Editing a minibinder against a Streptomyces DUF5753 protein

The site on this target, a DUF5753 domain-containing protein from Streptomyces, posed a problem of mixed chemistry. Nonpolar side chains on a helical stretch and nearby strands lay among charged, mostly acidic groups, so a binder had to cover the former without leaving the latter buried and unpaired. All structures and binding effects here were model predictions, and experiments might show otherwise.

Target sequence: MIRHAYPDWFRPFVELEKDAREIWNFENQVVPGLLQTEEYARALFAAARLPNTEALVAARMTRQHILERDSRAHVWAVLDENVLRRAVGGPAVMARQLRAVLEAAEDQRTLVQVIPYDVGAHAGMAGPFAGLTMNEGADVVYIDGRVRGHVTADTNHLDEYRYGYDLLRADALSPKVSLDMIAAAAKEFSP

Starting binder, 89 residues: GDDDDDDDAAFDKFVEEVYEEMEELYEEALEDNPGSAEDALEALEEKSDDFFDDILEEIEEDGIDEDAARSFFNLMLIMLKYYIRKALR

Backbone model:
């Protein structure tokens, strides 16, 4: 394992993620990290001008191994339609990325929904976040930020984010219709 | 904009300090309470809260956002409590 593959302040979240019962994520700009291909992740880290891009890519790919376990967490991802429309890494990379999301969703423990543009404003306008529902002990929420993300386990903030996530799921297309939209987007990037 | 480099360095130092101290408190909690997860959890939380209270002035003086610091501290505490539950099940 590459030392300092992610910031030290994020490390406890990654440790808890390994034993989460459910991982629930809203993204407004990028494919969720657990569902990213190596090429897509590399393009993101390179665009952000982060040092040690290859180490960060390796860490992200290693983090995804939690989904290979027999008793893996259930993953629920809600994506703003924006996620489907930006060709991160160019059209070919983006097409493969969207197909990887479709492939991941073949497992019944991975559920993906899209909030289409015609919903307008929604509960996630402040930005992306991820929550961990733990088998025991406190649940946590990670909120992405411009400079640095932060994690909270404060009960009031946790309840606020859970409610917002419920609203996001209510606004999203059904999983089946969402996957159809993702497939169509992948096709558009393929030619 | 901001002087983000100075804030990042101070926050990284704070993170290292929290890791060093709270991991030691975790080991002490297990050593002192080998037969009781409840007692170990309580000891860890009490001593970790005291530690965090002791460094609040340093956090403020270093320009570290208190909410960000408390968020990381709480996450660290949750992780260590999870490990105590596993160790003393």
């Amino acid at each position: 394992m590459i030392r300092h593959a992610y910031p030290d302040w994020f490390r406890p979240f990654v440790e808890l993620e390994k034993d989460a019962r459910e991982i629930w994520n809203f993204e407004n700009q990028v494919v969720p990290g657990l569902l990213q291909t190596e090429e897509y992740a590399r393009a993101l880290f390179a665009a952000a001008r982060l040092p040690n891009t290859e180490a960060l890519v390796a860490a992200r790919m290693t983090r995804q191994h939690i989904l290979e376990r027999d008793s893996r967490a259930h993953v629920w991802a809600v994506l703003d339609e924006n996620v489907l429309r930006r060709a991160v890494g160019g059209p070919a990379v983006m097409a493969r990325q969207l197909r990887a999301v479709l492939e991941a969703a073949e497992d019944q423990r991975t559920l993906v929904q899209v909030i289409p543009y015609d919903v307008g404003a929604h509960a996630g306008m402040a930005g992306p976040f991820a929550g961990l529902t733990m088998n025991e002990g406190a649940d946590v929420v990670y909120i992405d930020g411009r400079v640095r993300g932060h994690v909270t386990a404060d009960t009031n903030h946790l309840d606020e984010y859970r409610y917002g996530y419920d609203l996001l799921r209510a606004d999203a297309l059904s999983p089946k219709v969402s996957l159809d939209m993702i497939a169509a987007a992948a096709k558009e990037f393929s030619p | 904009g901001d002087d983000d480099d100075d804030d990042d360095a101070a926050f990284d130092k704070f993170v290292e300090e929290v890791y060093e101290e709270m991991e030691e408190l975790y080991e002490e909690a297990l050593e002192d309470n080998p037969g009781s997860a409840e007692d170990a959890l309580e000891a860890l939380e009490e001593k970790s809260d005291d530690f965090f209270d002791d460094i609040l002035e340093e956090i403020e003086e270093d320009g570290i956002d208190e909410d960000a610091a408390r968020s990381f501290f709480n996450l660290m505490l949750i992780m260590l409590k999870y490990y105590i539950r596993k160790a003393l099940r």

The binder faced the site with helices 1 and 3. Each design was compared with its parent, the best design up to that point. Residues belong to the binder unless marked as the target's.

Design 1 carried Y19L+S71P+M79A+Y83H. Y19 had lain against target D8, R11 and P12 with hydrogen bonds, and M79 against target P12, E15 and L16; S71 had hydrogen-bonded to the target V151 backbone, and Y83 to target E15. Predicted binding under these edits was severely impaired. The hydrogen bonds disappeared and the smaller L19 and A79 covered less, while proline may also have strained helix 3.

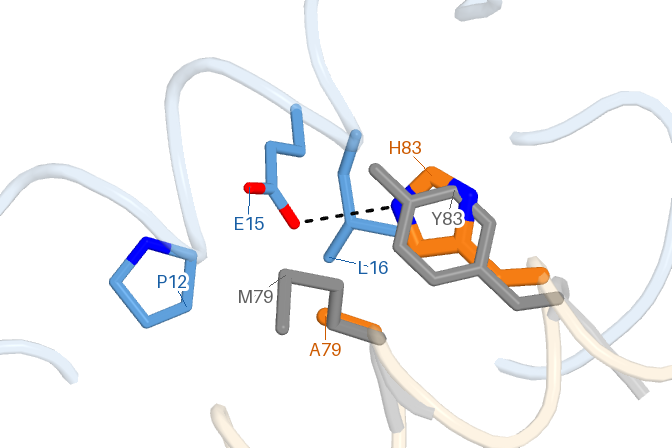
M79A+Y83H near target P12, E15 and L16, with old side chains gray, new ones orange and target residues blue. In every panel, a dashed line is a polar contact in that particular model; the description keeps to bonds found in a majority of the models.

Design 2 carried D4N+F72L. D4 had no stable contact, and F72 had rested on target W9 and P12. The binder ended up binding worse in the prediction. L72 kept target W9 but not P12, and I78 lost target L16. Leucine was probably too small to bridge the two rings, although D4N was not tested separately.

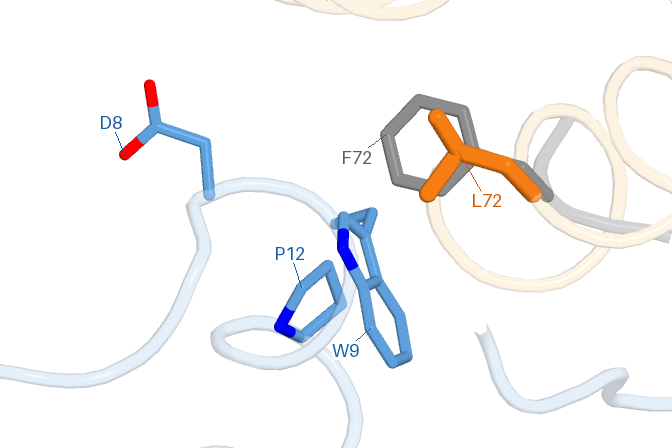
F72L near target D8, W9 and P12.

Design 3 carried Y19L+S71F+F72Y+R85K. Y19 and F72 had shared target P12, S71 had bonded to the target V151 backbone, and R85 had touched target E136. Judged against the parent, its modelled hold was far looser. No reliable bound arrangement emerged, so any cause was conjectural, though neither L19 nor F71 could supply the old hydroxyl.

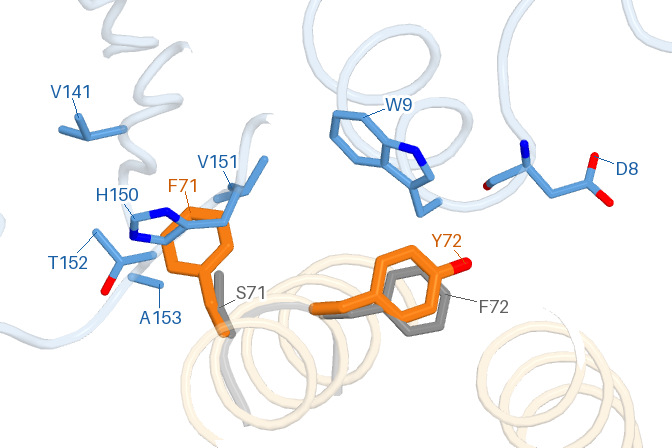
S71F+F72Y laid onto the parent's pose, near target D8, W9 and H150 to A153.

Design 4 carried D8Y+R85Y. D8, in the loop before helix 1, had formed a salt bridge with target R148, and R85 had leaned on target E136. So edited, the binder was expected to bind much less strongly. Its position was uncertain; removing a charge complementary to the target at each end of the interface may have contributed.

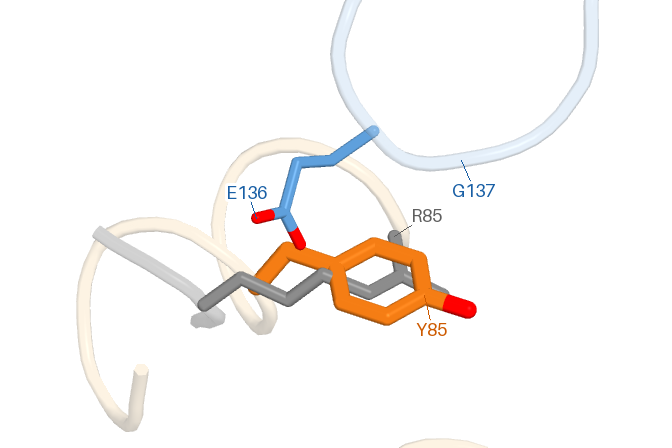
R85Y near target E136 and G137.

Design 5 carried E24A+Y82N. E24 had made no lasting contact, while Y82 had lain against target L16 and D19, hydrogen-bonding to the latter. Following these edits, predicted binding was enhanced, and this design became the parent. N82 kept target L16 and the hydrogen bond, and K86 now nestled against target D19, its salt-bridge partner. The compact amide may have made room for the lysine, though E24A could also have helped.

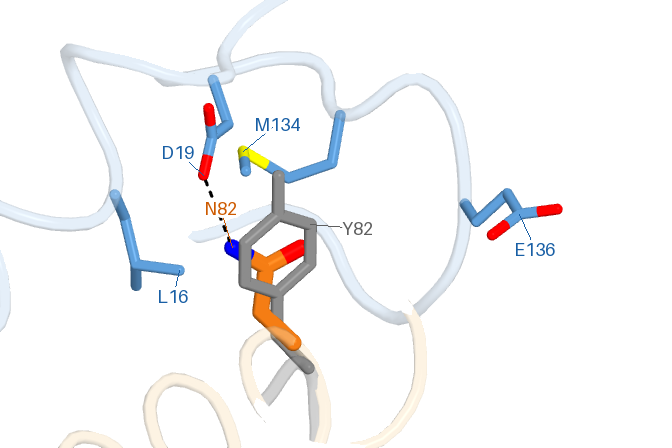
Y82N near target L16, D19, M134 and E136.

Design 6 carried D8A+F11Y+L75A+R85E. In the new parent, D8 had only grazed target R148, F11 had covered target W9 and R148, L75 had met target P12 and V151, and R85 target E136. Computed binding under these edits was impaired. The binder shifted: Y11 scarcely reached target W9, Y19 lost target D8, and D65 paired with target R148. A75 kept its partners but probably filled less space, and E85 lay against the like-charged target E136.

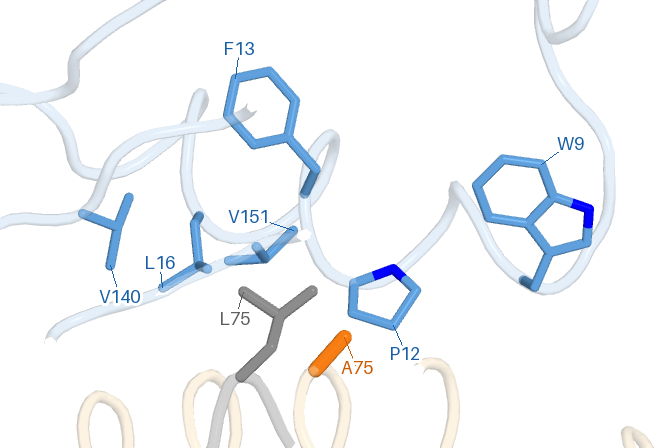
L75A near target W9, P12, F13 and V151.

Design 7 carried A9E+E17R+A37V+N82Y. Only N82 had engaged the target, at L16 and D19. The binder was predicted to end up binding worse. Y82 kept the hydrogen bond, but K86 lost its close fit against target D19, mirroring design 5. Crowding by the ring was plausible, although the other edits, all still out of contact, could have mattered.

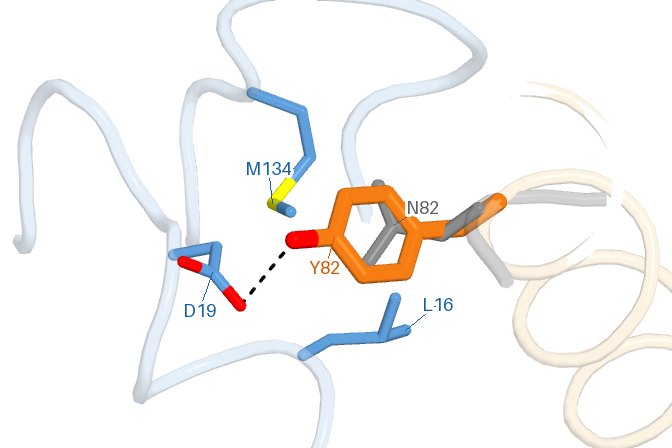
N82Y near target L16, D19 and M134.

Design 8 carried D7A+F11Y+M76F+M79K. D7 had been free of the target, F11 had covered target W9 and R148, and both methionines had touched target P12, with M79 also reaching target E15. Against the parent, the predicted hold was much looser. No dependable complex was obtained. A charge and a rigid ring beside target P12 might have fitted poorly, but neither was isolated.

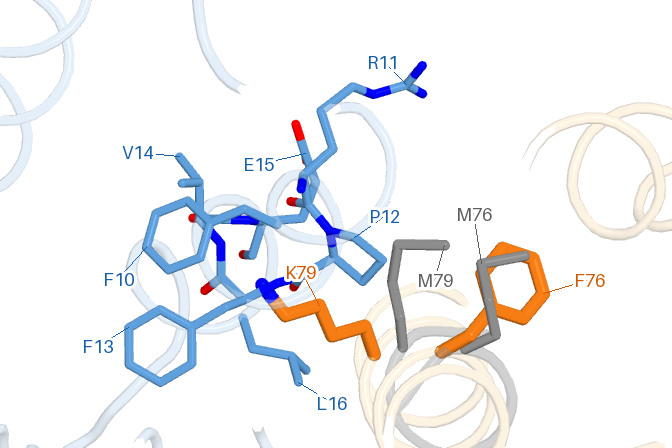
M79K+M76F laid onto the parent's pose, near target P12, E15 and L16.

Design 9 carried F11L+V15L+Y19F+M76R. F11, V15 and Y19 had together covered target D8, W9, P12 and R148, and M76 had touched target P12. This binder was expected to bind far less strongly and could not be placed with confidence. Reshaping the contact face of helix 1 while adding a charge beside a nonpolar ring may have been too disruptive.

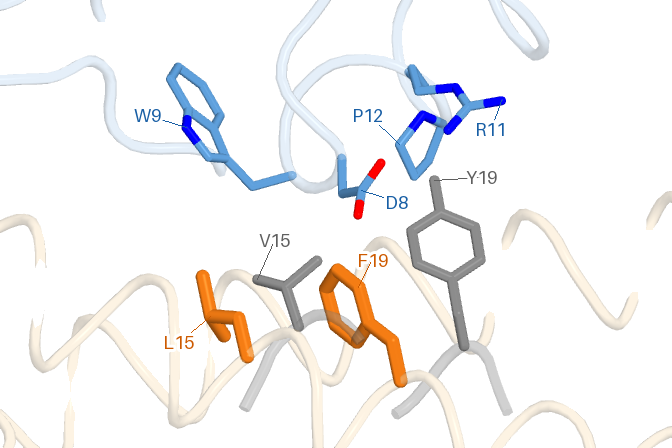
Y19F+V15L near target D8, W9, R11 and P12.

Design 10 carried D8Y+V15W+S71L+Y83H. D8 had brushed target R148 and V15 had rested on target D8 and W9; S71 and Y83 had bonded to target V151 and E15, respectively. Following these edits, modelled binding was greatly reduced. In a shifted pose, L71 spread across target W9, Y142 and G149 to V151, but F11 lost its contacts, Y19 lost its backbone hydrogen bond, and D12 approached the like-charged target D8. The added bulk apparently displaced the binder.

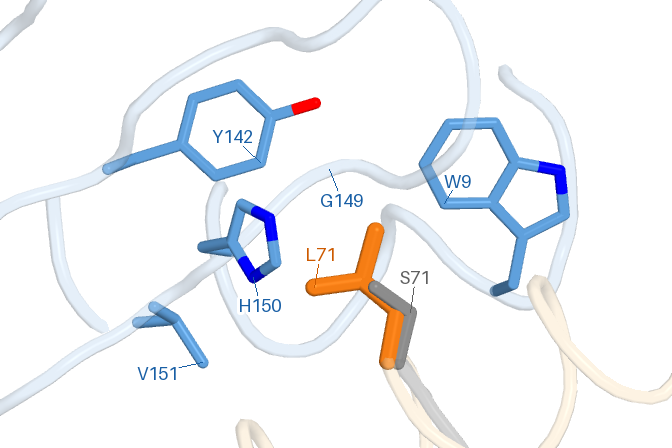
S71L near target W9, Y142, H150 and V151, with the parent laid onto the new pose.

Design 11 carried D7E+M79Y. D7 had held no contact, and M79 had lain on target P12 and E15. Predicted binding under this pair was about preserved, and the parent was kept. E7 stayed free and Y79 met the same partners as methionine, suggesting room there for an aromatic ring.

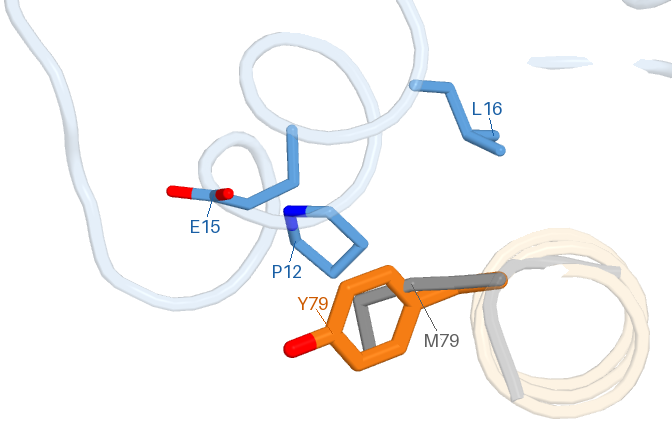
M79Y near target P12, E15 and L16.

Design 12 carried S71W+I78W+Y83H+K86W. I78 had sat among target L16, A138 and V140, while S71, Y83 and K86 had made polar links to target V151, E15 and D19, respectively. The binder ended up binding far worse in the model, with no trustworthy placement. The tryptophans probably overfilled the interface, and W86 could not form a salt bridge.

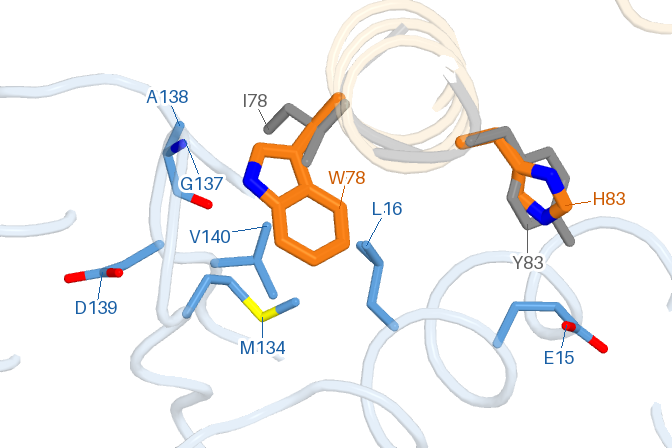
I78W+Y83H laid onto the parent's pose, near target E15, L16, A138 and V140.

Design 13 carried Y19F+R85L. Y19 had touched target D8 and P12 and hydrogen-bonded to the former's backbone; R85 had leaned on target E136. Relative to the parent, the computed hold was looser. F19 lay on target R11 and P12 without that bond, and L85 still touched target E136. Losing the hydroxyl, the positive charge or both was the likely cost.

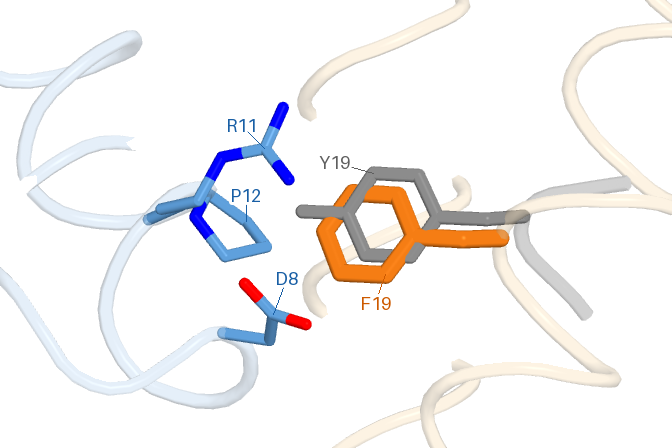
Y19F near target D8, R11 and P12.

Design 14 carried D8E+V18I. D8 had skimmed target R148, and V18 had no stable contact. With these edits, the binder was predicted to bind much less strongly. No reliable pose was found, and the parent's contacts did not explain so large an effect from such conservative edits.

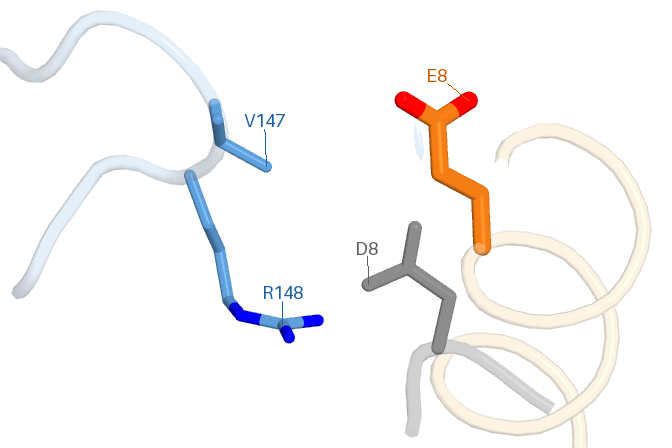
D8E laid onto the parent's pose, near target V147 and R148.

Design 15 carried D7L+N82Y. D7 had been out of contact, while N82 had touched target L16 and bonded to target D19. Following these edits, predicted binding was reduced. L7 remained free, and with Y82 present, K86 again lost its close fit against target D19. The recurrence alongside a different accompanying edit strengthened the case for crowding.

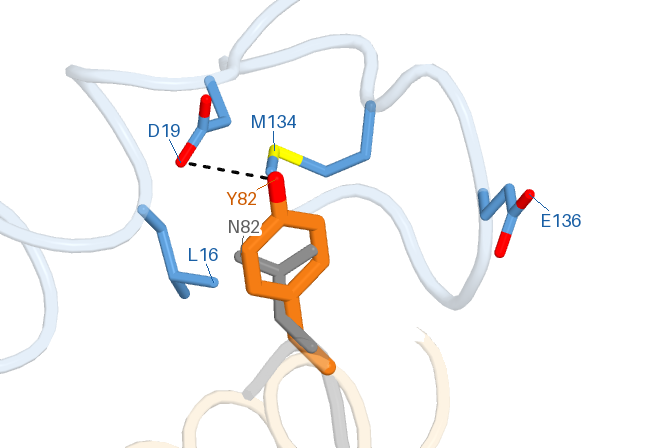
N82Y near target L16, D19, M134 and E136.

Design 16 carried Y19L+F72L+L75Y+N82Y. Y19, F72 and L75 had all converged on target P12, and N82 had bonded to target D19. Modelled binding under these edits was severely impaired, and the binder's position was unresolved. Shrinking two side chains around that proline while enlarging another plausibly spoiled the fit.

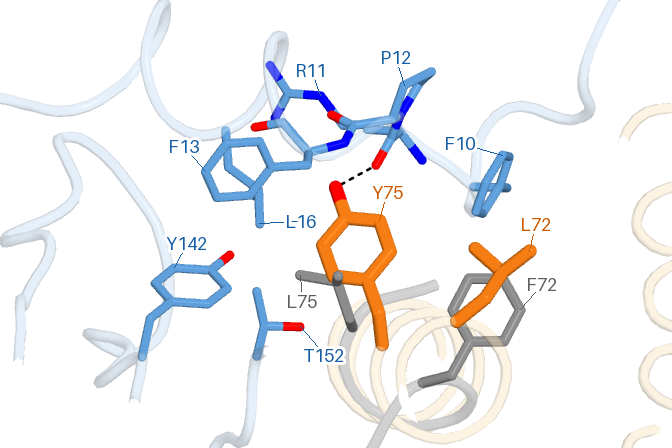
L75Y+F72L near target P12, F13, L16 and Y142.

Design 17 carried D12N+I64V+M79Y+Y83I. D12 and I64 had no lasting contacts, M79 had lain on target P12 and E15, and Y83 had hydrogen-bonded to target E15. The binder ended up binding better in the prediction and became the parent. Y79 additionally reached target L16, while N12, V64 and I83 made no stable contact, so the hydrogen bond from position 83 was dispensable here. Because M79Y had brought no gain in design 11, the other edits probably contributed, perhaps by giving its ring room or removing negative charge near an acidic site.

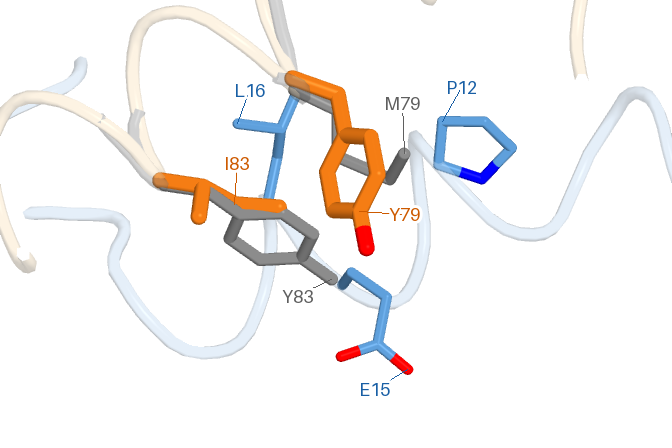
M79Y+Y83I near target P12, E15 and L16.

Design 18 carried D7E+V18I. Neither D7 nor V18 had engaged the target. Judged against the parent, the predicted hold was far looser. The new residues also stayed out of contact, yet the pose shifted, F11 lost target R148, and S71 lost a hydrogen bond that the parent made to target H150. Since D7E had been tolerated in design 11 and V18I had also featured in design 14, the isoleucine was the likelier cause, possibly through the binder's internal packing.

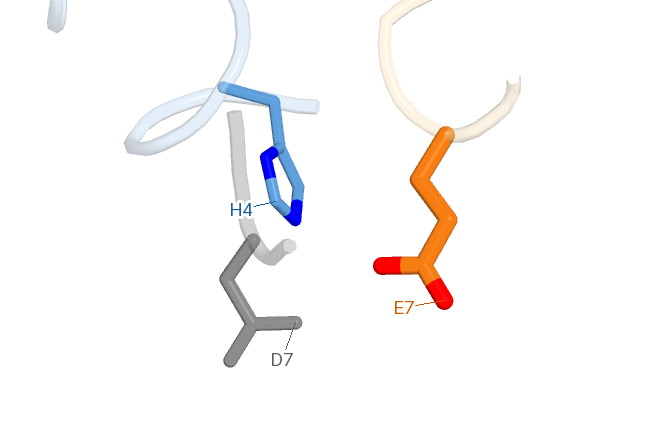
D7E near target H4, with the parent laid onto the new pose.

Design 17 was the best overall, carrying D12N+E24A+I64V+M79Y+Y82N+Y83I relative to the start. It had a confidently modelled interface and far better predicted binding than the starting binder.

Final sequence: GDDDDDDDAAFNKFVEEVYEEMEALYEEALEDNPGSAEDALEALEEKSDDFFDDILEEIEEDGVDEDAARSFFNLMLIYLKNIIRKALR

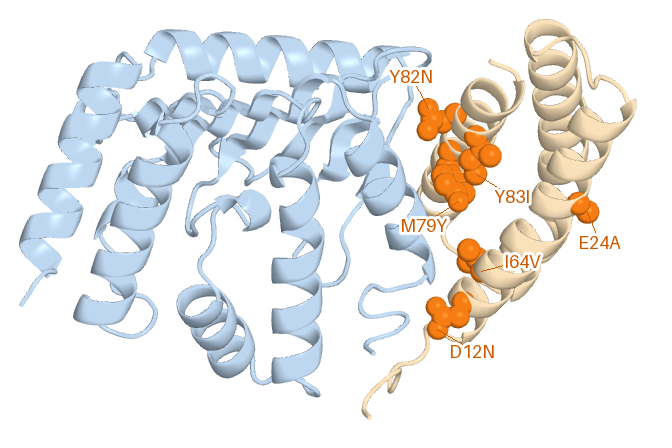
The final complex, with the target pale blue, the binder pale orange and side chains that differ from the start as orange spheres.

For this target, the predictions favored closely fitted cover of its nonpolar residues, although combined edits left individual contributions uncertain. F11, V15 and F72 covered target W9; Y19, F72, L75 and Y79 surrounded target P12; and the medium-sized aliphatic L75 and I78 together reached target F13, L16, V140 and V151. Position 79 accepted methionine or tyrosine.

Around this patch, the predictions favored specific polar partners: the Y19 hydroxyl for the target D8 backbone, a small S71 for target H150 and the V151 backbone, and a compact N82 with a positive K86 for target D19. D8 paired with target R148, and R85 lay beside target E136. They argued for avoiding bulk at positions 71, 78 and 82, smaller side chains at 19, 72 and 75, and loss of the complementary charges at the edges. They also favored keeping V18, even though it made no stable contact with the target.